# Fitting a Minibinder to an Acyl Carrier Protein

The target is the acyl carrier protein from Pseudonocardiaceae; the sequence shown may be one domain of a larger protein.

Target sequence: MTTMNDGGLDELRKWVLDKHPELEDIDLDLDIIDSRIVSSLEFISLLLFVEELRGEPLLSDDVQLESFRTLRMINDNFLVR

Starting binder sequence: SSNSKKTLIKVAIQFLDYFLKPEGGEFGDFPFDLDDKDVDYQELLDKMEKRLDIIAEEKGINVEELKKAIKKLKEIVNQ

Here is the predicted structure of the unmutated complex.
């Protein structure tokens, strides 16, 4: 099927839902940092996963904690080319 | 690449500090220029781990998840 415009968001959504079987879906605008839905160890895994989806290294000047607050922000900042 | 590790460590440090707040999440006694190519990330992570032990004892809080995260970062540095 198609993976063009929303492939990154779908992968991010699946990644979070795989770790939270109690959730049926997740709001793309949920603050995943304040909600603590992503643990400290899981956040490191998330960074690595985003790098994998992106296909190229993250740049330090563009990457800060606020860029990872929601799945929509992660996609818009790092996965939409 | 070394820039990718630097970026991961920088953002991970920000998150670990944020996650530890308000219990005293501050690694500020060892400020780092993470843009410097000479940063010894193993030494940095060792210092962060020691700081967590101090915070845990002083605040009486459980930092095991944070220590696991630092251990993971050490593994990434050594790859």
């Amino acid at each position: 099927m198609t993976t063009m415009n929303d492939g990154g968001l779908d992968e991010l959504r699946k990644w979070v839902l795989d770790k939270h079987p109690e959730l049926e879906d997740i709001d793309l605008d949920l603050d995943i940092i304040d909600s603590r839905i992503v643990s400290s160890l899981e956040f490191i895994s998330l960074l690595l996963f985003v790098e994998e989806l992106r296909g190229e290294p993250l740049l330090s000047d563009d990457v800060q904690l606020e860029s990872f607050r929601t799945l929509r922000m992660i996609n818009d900042n790092f996965l939409v080319r | 690449s070394s820039n990718s590790k630097k970026t991961l460590i920088k953002v991970a440090i920000q998150f670990l500090d944020y996650f530890l707040k308000p219990e005293g999440g501050e690694f500020g006694d060892f400020p780092f220029d993470l843009d410097d190519k000479d940063v010894d990330y193993q030494e940095l992570l060792d210092k962060m781990e020691k700081r967590l032990d101090i915070i845990a004892e002083e605040k009486g809080i459980n930092v095991e998840e944070l220590k696991k995260a630092i251990k993971k970062l050490k593994e990434i540095v050594n790859q």

Every structure described here is a computed model, and every change in binding is read from how favorably a structure prediction model judged the interface of each variant; nothing was measured in the laboratory.

## V11L

The first mutant replaced Val11, in the middle of the binder's helix 1. In comparison to the starting design, which served as the first reference, the binder carrying V11L showed a predicted gain in affinity for the target. Val11 had sat against a greasy patch of the target made by Phe43, Leu47, Val63 and Phe68, with Gln64 at its edge. Leu11 kept all of these neighbors except Phe43. The binder's Gln14 also lost a hydrogen bond to the backbone of target Leu65, so the contact list alone does not account for the gain. The larger hydrophobic side chain may simply have suited this patch better. V11L was carried forward into the reference.

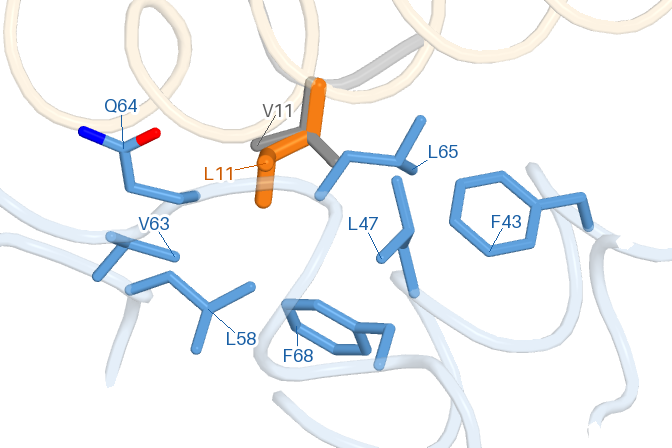
Close-up of V11L, with the old side chain in gray, the new one in orange and target residues including Phe43, Leu47, Val63 and Phe68 in blue. Dashes in these pictures mark polar contacts in a single prediction; some don't hold up in repeat predictions, and the text doesn't count them.

## S4I + T7K + L11I

This mutant made three replacements along helix 1, at Ser4, Thr7 and the newly installed Leu11. If one had to sum up S4I + T7K + L11I in a word, the prediction would be "worse", and by a wide margin. In the reference, Ser4 touched target Pro57, Thr7 lay against Leu58 and Val63 while hydrogen-bonding to the backbone of Leu58, and Leu11 filled the patch around Leu47 and Phe68. The model could not place the mutant reliably on the target, so there are no new contacts to interpret. Lysine would bring a positive charge to a largely hydrophobic spot, which may have hurt, but the three replacements cannot be separated. The reference was unchanged.

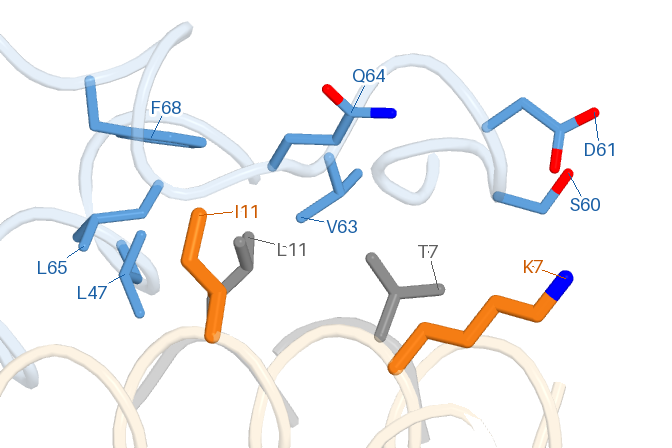
Close-up of L11I and T7K, with target residues including Leu47, Val63, Leu65 and Phe68.

## A12S + P22Q

Two replacements were made in helix 1: Ala12, facing target Ile44, and Pro22, resting against target Arg36. If A12S + P22Q were engineered into this binder, the target was predicted to find it a tighter partner. Ser12 stayed in contact with Ile44. Gln22 made only marginal contact with the target's Asp34 and Arg36, while the binder's Tyr18 regained contact with target Leu65. Serine is nearly as small as alanine, which may be why it was accommodated, but neither replacement can be given the credit alone. Both joined the reference.

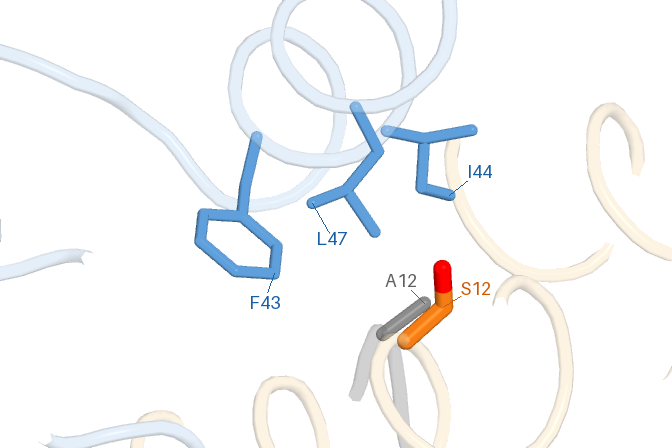
Close-up of A12S, with target residues Phe43, Ile44 and Leu47.

## S12D + F15W

Here Ser12 was replaced again, together with Phe15, one helical turn beyond Leu11 on helix 1. If S12D + F15W were tested, it would be expected to come out behind the reference. Asp12 still touched target Ile44, and Trp15 kept every neighbor of Phe15: Ile33, Ser40, Phe43 and Leu65. Elsewhere, the backbone hydrogen bond from the binder's Glu65 to target Ser40 disappeared. A negative charge against Ile44 is a plausible cost, though the larger ring at position 15 may have contributed too. The reference kept Ser12 and Phe15.

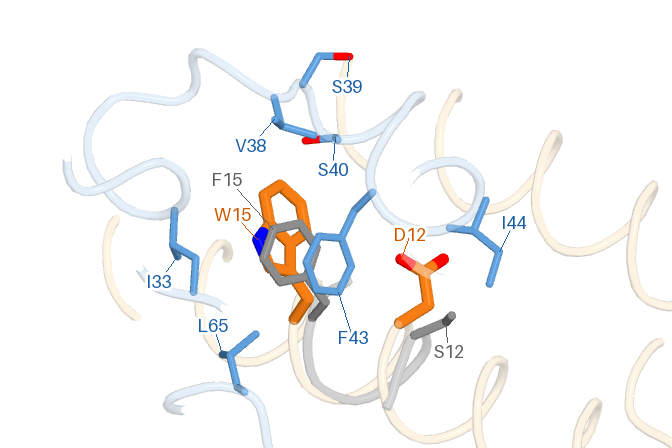
Close-up of F15W and S12D, with target residues including Ile33, Ser40, Phe43, Ile44 and Leu65.

## T7V + F15Q

This mutant paired a replacement at Thr7 with a polar one at Phe15. T7V + F15Q within the binding region of the binder was predicted to disfavor binding to the target strongly. The whole binder shifted in the model. Val7 kept Val63 but lost Leu58 and Leu59, and Gln15 kept only Phe43 of the four target residues Phe15 had touched. Tyr18 lost both its contact with Ile33 and its hydrogen bond to Asp34. Glutamine lacks the aromatic, hydrophobic surface of phenylalanine, a likely reason for the loss, although this pair alone does not isolate it. The reference stayed as it was.

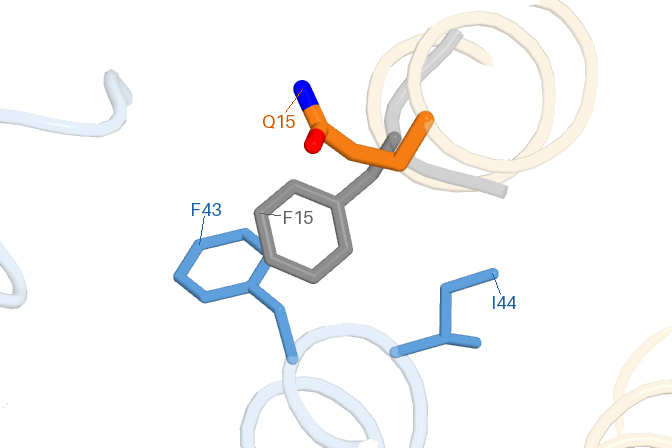
Close-up of F15Q, with the old binder laid onto the new pose and target residues Phe43 and Ile44.

## L73Y

Leu73, on the binder's helix 3, was in contact with target Ile44. As a variant of the reference, L73Y was predicted to be a weaker binder of the target. Tyr73 held on to Ile44 and added a hydrogen bond to the backbone of target Ser40. Against that, Thr7 lost Leu58, Glu65 lost its backbone hydrogen bond to Ser40, and Lys68 lost its contact with Leu41. Tyrosine's extra size may have disturbed these neighbors. Leu73 was retained.

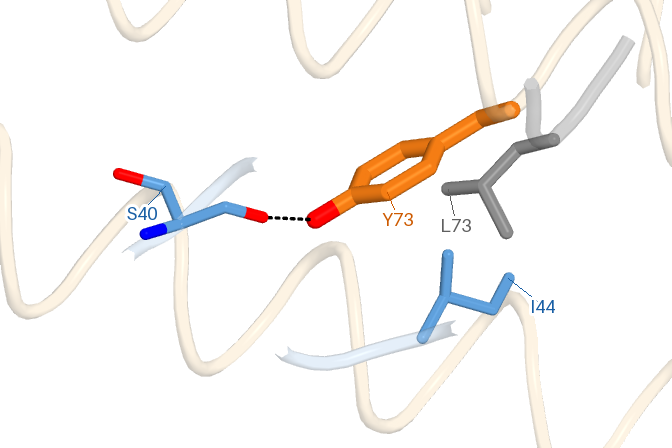
Close-up of L73Y, with target residues Ser40 and Ile44.

## E23V

Glu23, toward the end of helix 1, formed a salt bridge with target Arg36. In comparison to the reference, the binder carrying E23V showed roughly no change in predicted affinity for the target. Val23 made no lasting contact with the target, so the salt bridge was lost without a replacement. Meanwhile Glu65 gained contact with target Ser39 and a hydrogen bond to the backbone of Ser40. Those gains may have offset the lost charge pairing. The reference kept Glu23.

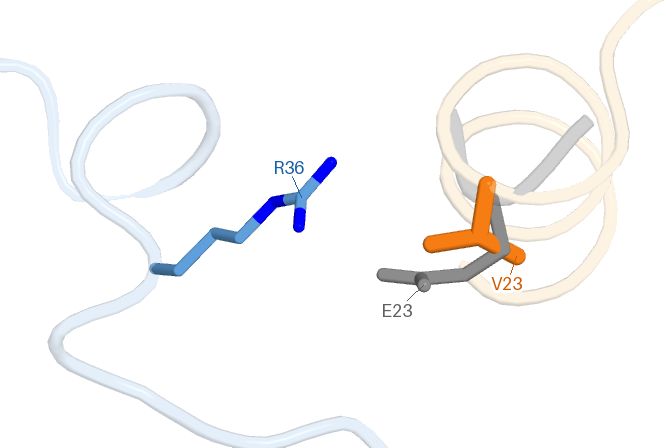
Close-up of E23V, with target residue Arg36.

## T7D

Thr7 was next replaced on its own, by an acidic residue. If one had to sum up T7D in a word, the prediction would be "neutral", or close to it. Thr7 had touched target Leu58, Leu59 and Val63. Asp7 kept only Leu59 but formed a hydrogen bond to target Ser60. Nearby, Leu11 lost Gln64 and Phe68. The new polar contact may have paid for the hydrophobic ones given up. The mutant was not carried forward.

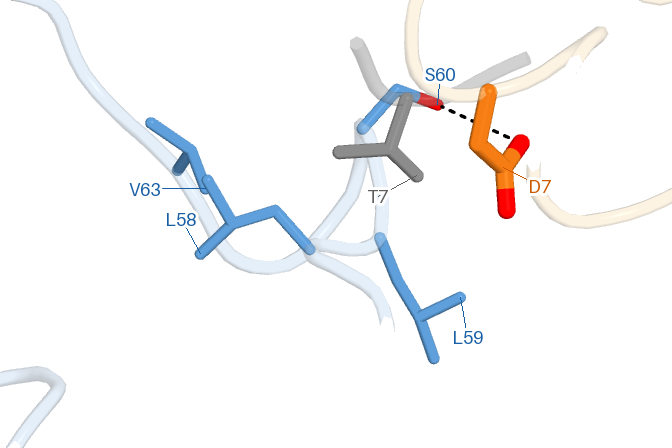
Close-up of T7D, with target residues Leu58, Leu59, Ser60 and Val63.

## L11I + L66I + K68Y

This mutant combined Leu11 on helix 1 with Leu66 and Lys68 on helix 3. If L11I + L66I + K68Y were engineered into this binder, the target was predicted to find it a far looser partner. Leu11 had filled the patch of Leu47, Val63, Gln64 and Phe68; Leu66 had only grazed Ser40; Lys68 had rested on Leu41. No trustworthy placement of the mutant emerged, so the contacts cannot show which replacement did the damage. The reference stood.

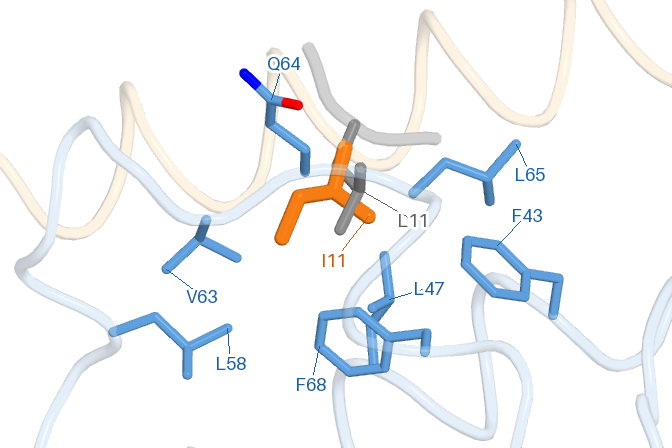
Close-up of L11I, with target residues including Phe43, Leu47, Val63 and Phe68.

## F19T + A69P + L73Y

Three positions changed together: Phe19 on helix 1, and Ala69 and Leu73 on helix 3. If F19T + A69P + L73Y were tested, it would be expected to come out about level with the reference. Phe19 had touched target Arg36, Ser39 and Ser40; Thr19 kept Arg36 and hydrogen-bonded to Ser40. Pro69 kept Ser40 and Leu41, and Tyr73 kept Ile44. L73Y alone had been predicted to weaken binding, so one or both of its companions may have compensated, but the model does not show which. None of the three was adopted.

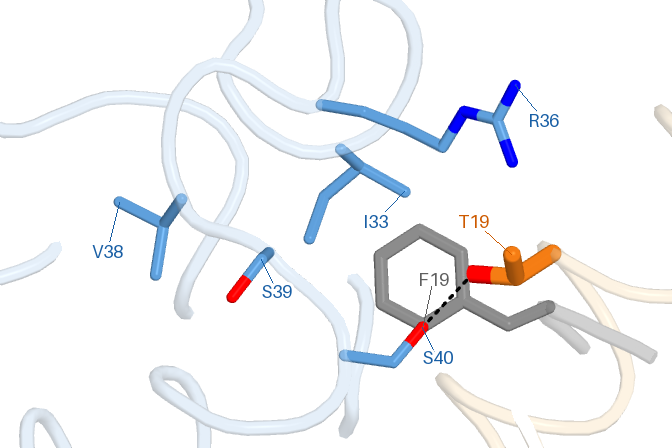
Close-up of F19T, with target residues including Arg36, Ser39 and Ser40.

## S12W

Ser12 now received the largest natural side chain. S12W within the binding region of the binder was predicted to disfavor binding to the target. Trp12 still touched Ile44 and gained a hydrogen bond to the backbone of target Ser40, while the neighboring Leu8 lost its contact with Leu48. The new contacts look favorable in themselves, so the sheer bulk of tryptophan is the likelier problem. Ser12 remained in the reference.

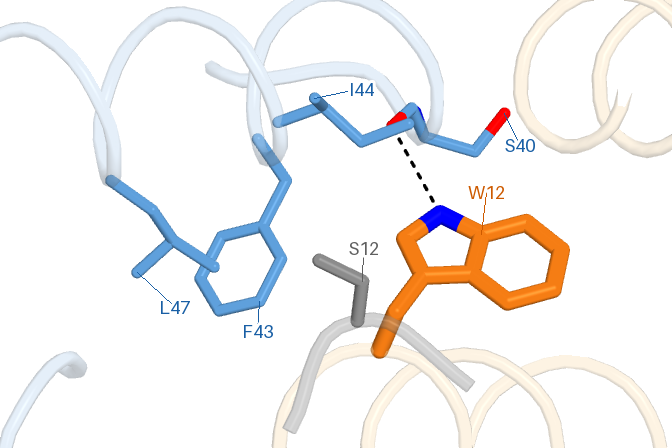
Close-up of S12W, with target residues Ser40, Phe43, Ile44 and Leu47.

## E65N

Glu65, at the start of the contacting stretch of helix 3, made a backbone hydrogen bond to target Ser40. As a variant of the reference, E65N was predicted to be a weaker binder of the target. Asn65 preserved that backbone hydrogen bond, and Leu66 even gained contact with Ser40, so the contacts do not explain the loss. The replacement did remove a negative charge, which may have mattered. Glu65 was kept.

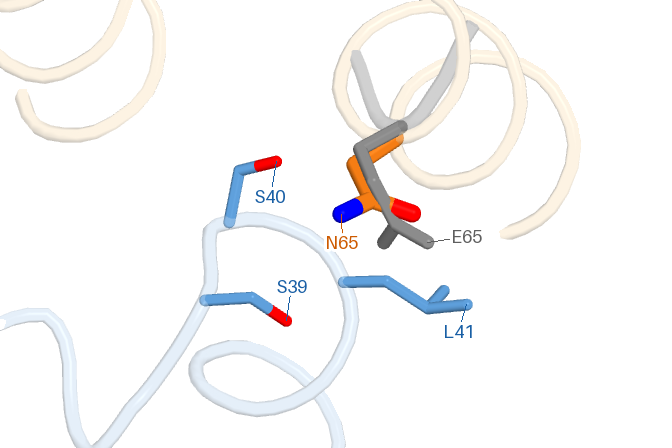
Close-up of E65N, with target residues Ser39, Ser40 and Leu41.

## A69N

Ala69, on helix 3, lay against target Ser40 and Leu41. In comparison to the reference, the binder carrying A69N showed a large predicted loss of affinity for the target. Asn69 hydrogen-bonded to the backbone of Ser40 but now pressed against Phe43 and Ile44, and Lys72 lost Leu41. Placing a larger, polar side chain against hydrophobic residues is a plausible cause. Ala69 was retained.

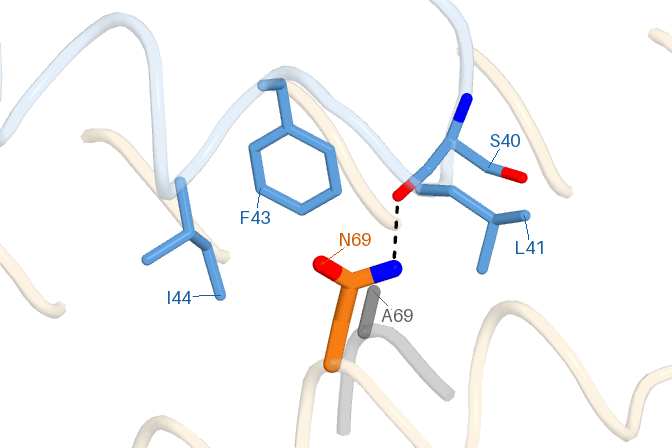
Close-up of A69N, with target residues Ser40, Leu41, Phe43 and Ile44.

## Y18R

Tyr18, on helix 1, touched target Ile33 and Leu65 and hydrogen-bonded to Asp34. If one had to sum up Y18R in a word, the prediction would be "worse", again by a wide margin. Arg18 formed salt bridges with target Asp34 and Glu66, but it gave up both hydrophobic contacts and came close to the like-charged Arg69. The new charge pairs apparently did not repay the loss of the aromatic ring. Tyr18 stayed.

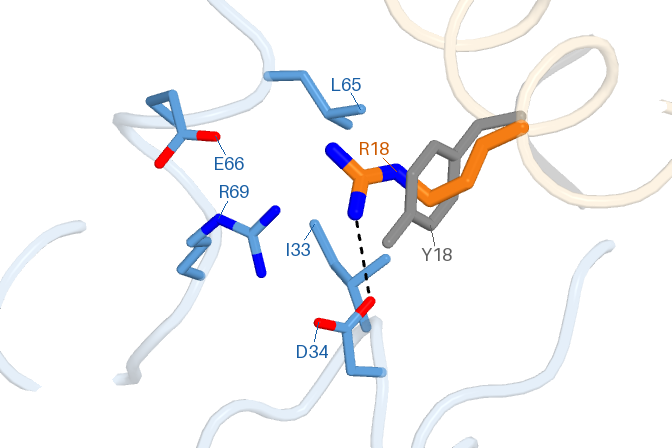
Close-up of Y18R, with target residues Ile33, Asp34, Leu65, Glu66 and Arg69.

## T7V

The valine replacement at position 7 was now made without any partner. If T7V were engineered into this binder, the target was predicted to find it a tighter partner. Val7 kept all three neighbors of Thr7: Leu58, Leu59 and Val63. The binder's Lys5 also gained a salt bridge with target Glu51, while Tyr18 lost Leu65. A fully hydrophobic side chain probably suits this pocket better than threonine. Because T7V helped against the same reference used for T7V + F15Q, the earlier loss points to F15Q. T7V was carried forward.

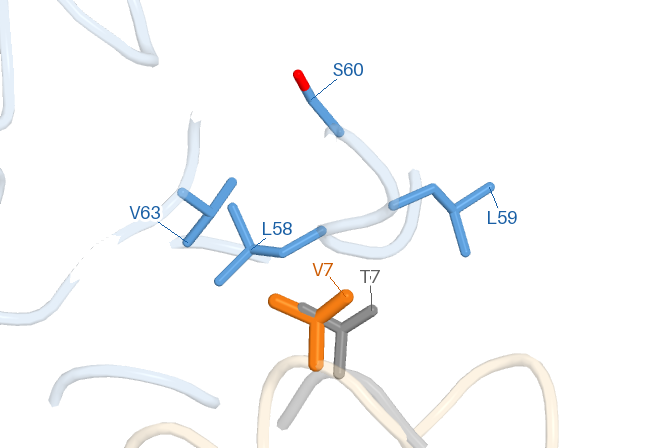
Close-up of T7V, with target residues Leu58, Leu59, Ser60 and Val63.

## L8I + F19N + K72E

This mutant changed Leu8 and Phe19 on helix 1 and Lys72 on helix 3. If L8I + F19N + K72E were tested, it would be expected to come out ahead of the reference. Ile8 kept Leu47 and Leu48 and added Glu51. Asn19 exchanged Phe19's contact with Arg36 for hydrogen bonds to Arg36 and Ser40, and Glu72 kept Leu41 and Ile44. A polar side chain plausibly suits the Arg36 and Ser40 region, but the gain belongs to the three together. All were carried forward.

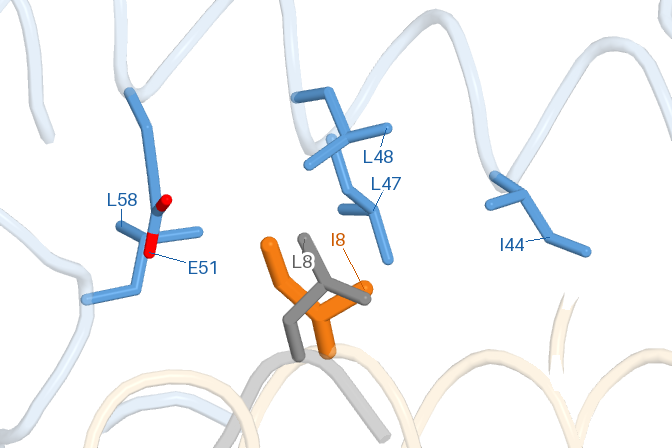
Close-up of L8I, with target residues including Leu47, Leu48 and Glu51.

## V7F + L11F + I76V

Two aromatic replacements on helix 1 were joined by a smaller side chain at Ile76 on helix 3. V7F + L11F + I76V within the binding region of the binder was predicted to disfavor binding to the target strongly. Phe7 kept Leu58 but lost Leu59 and Val63. Phe11 held all of Leu11's neighbors and added Phe43, while Val76 lost Ile76's slight contact with Ile44 and Leu48. The Lys5 salt bridge with Glu51 also vanished. The larger ring may have fitted poorly at position 7, though the three effects cannot be separated. The reference was left unchanged.

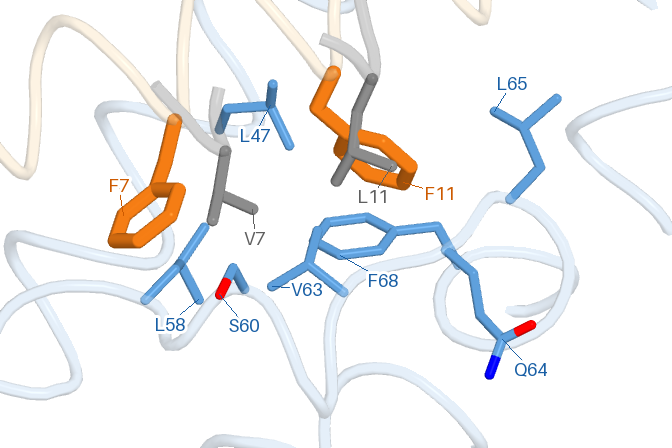
Close-up of L11F and V7F, with target residues including Leu47, Leu58, Val63 and Phe68.

## The Final Design

The best design overall was therefore the one carrying T7V + L8I + V11L + A12S + F19N + P22Q + K72E. It was predicted to bind far better than the starting design, and the model was confident of its interface.

Final binder sequence: SSNSKKVIIKLSIQFLDYNLKQEGGEFGDFPFDLDDKDVDYQELLDKMEKRLDIIAEEKGINVEELKKAIKELKEIVNQ

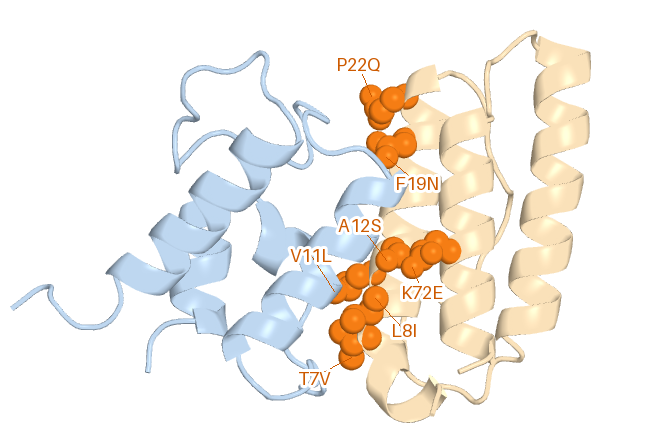
The whole final complex, with the target in pale blue, the binder in pale orange and the side chains that differ from the start as orange spheres.

## What This Target Wants from a Binder

The predictions favor a helix 1 that presents a hydrophobic stripe to the target. Position 7 should carry a compact hydrophobic side chain for Leu58, Leu59 and Val63: valine improved on threonine, aspartate was neutral, and lysine and phenylalanine appeared only in failed combinations. Position 11 favors leucine against Leu47, Val63 and Phe68, while isoleucine and phenylalanine remain unproven because they were never tried alone. At position 8, leucine and isoleucine both reach Leu47 and Leu48.

Phe15 and Tyr18 look like anchors. Glutamine at 15 is best avoided, and tryptophan there is unresolved; arginine at 18 lost too much hydrophobic contact. Position 12, facing Ile44, favors something small, since tryptophan was unfavorable and aspartate belonged to a losing pair.

Around Arg36 and Ser40, polar side chains at position 19 are compatible with good predicted binding, though asparagine's own share is unknown. Glu23 can pair with Arg36 but seems dispensable.

On helix 3, the predictions favor keeping Glu65, alanine at 69 and leucine at 73. Asparagine at 69 should be avoided, and tyrosine at 73 was unfavorable by itself. Glutamate at 72 is acceptable within the winning combination. Overall, the modelled interface rewards well-sized hydrophobic side chains in the groove and polar ones at its Arg36 edge, and new hydrogen bonds or salt bridges did not reliably make up for lost hydrophobic fit.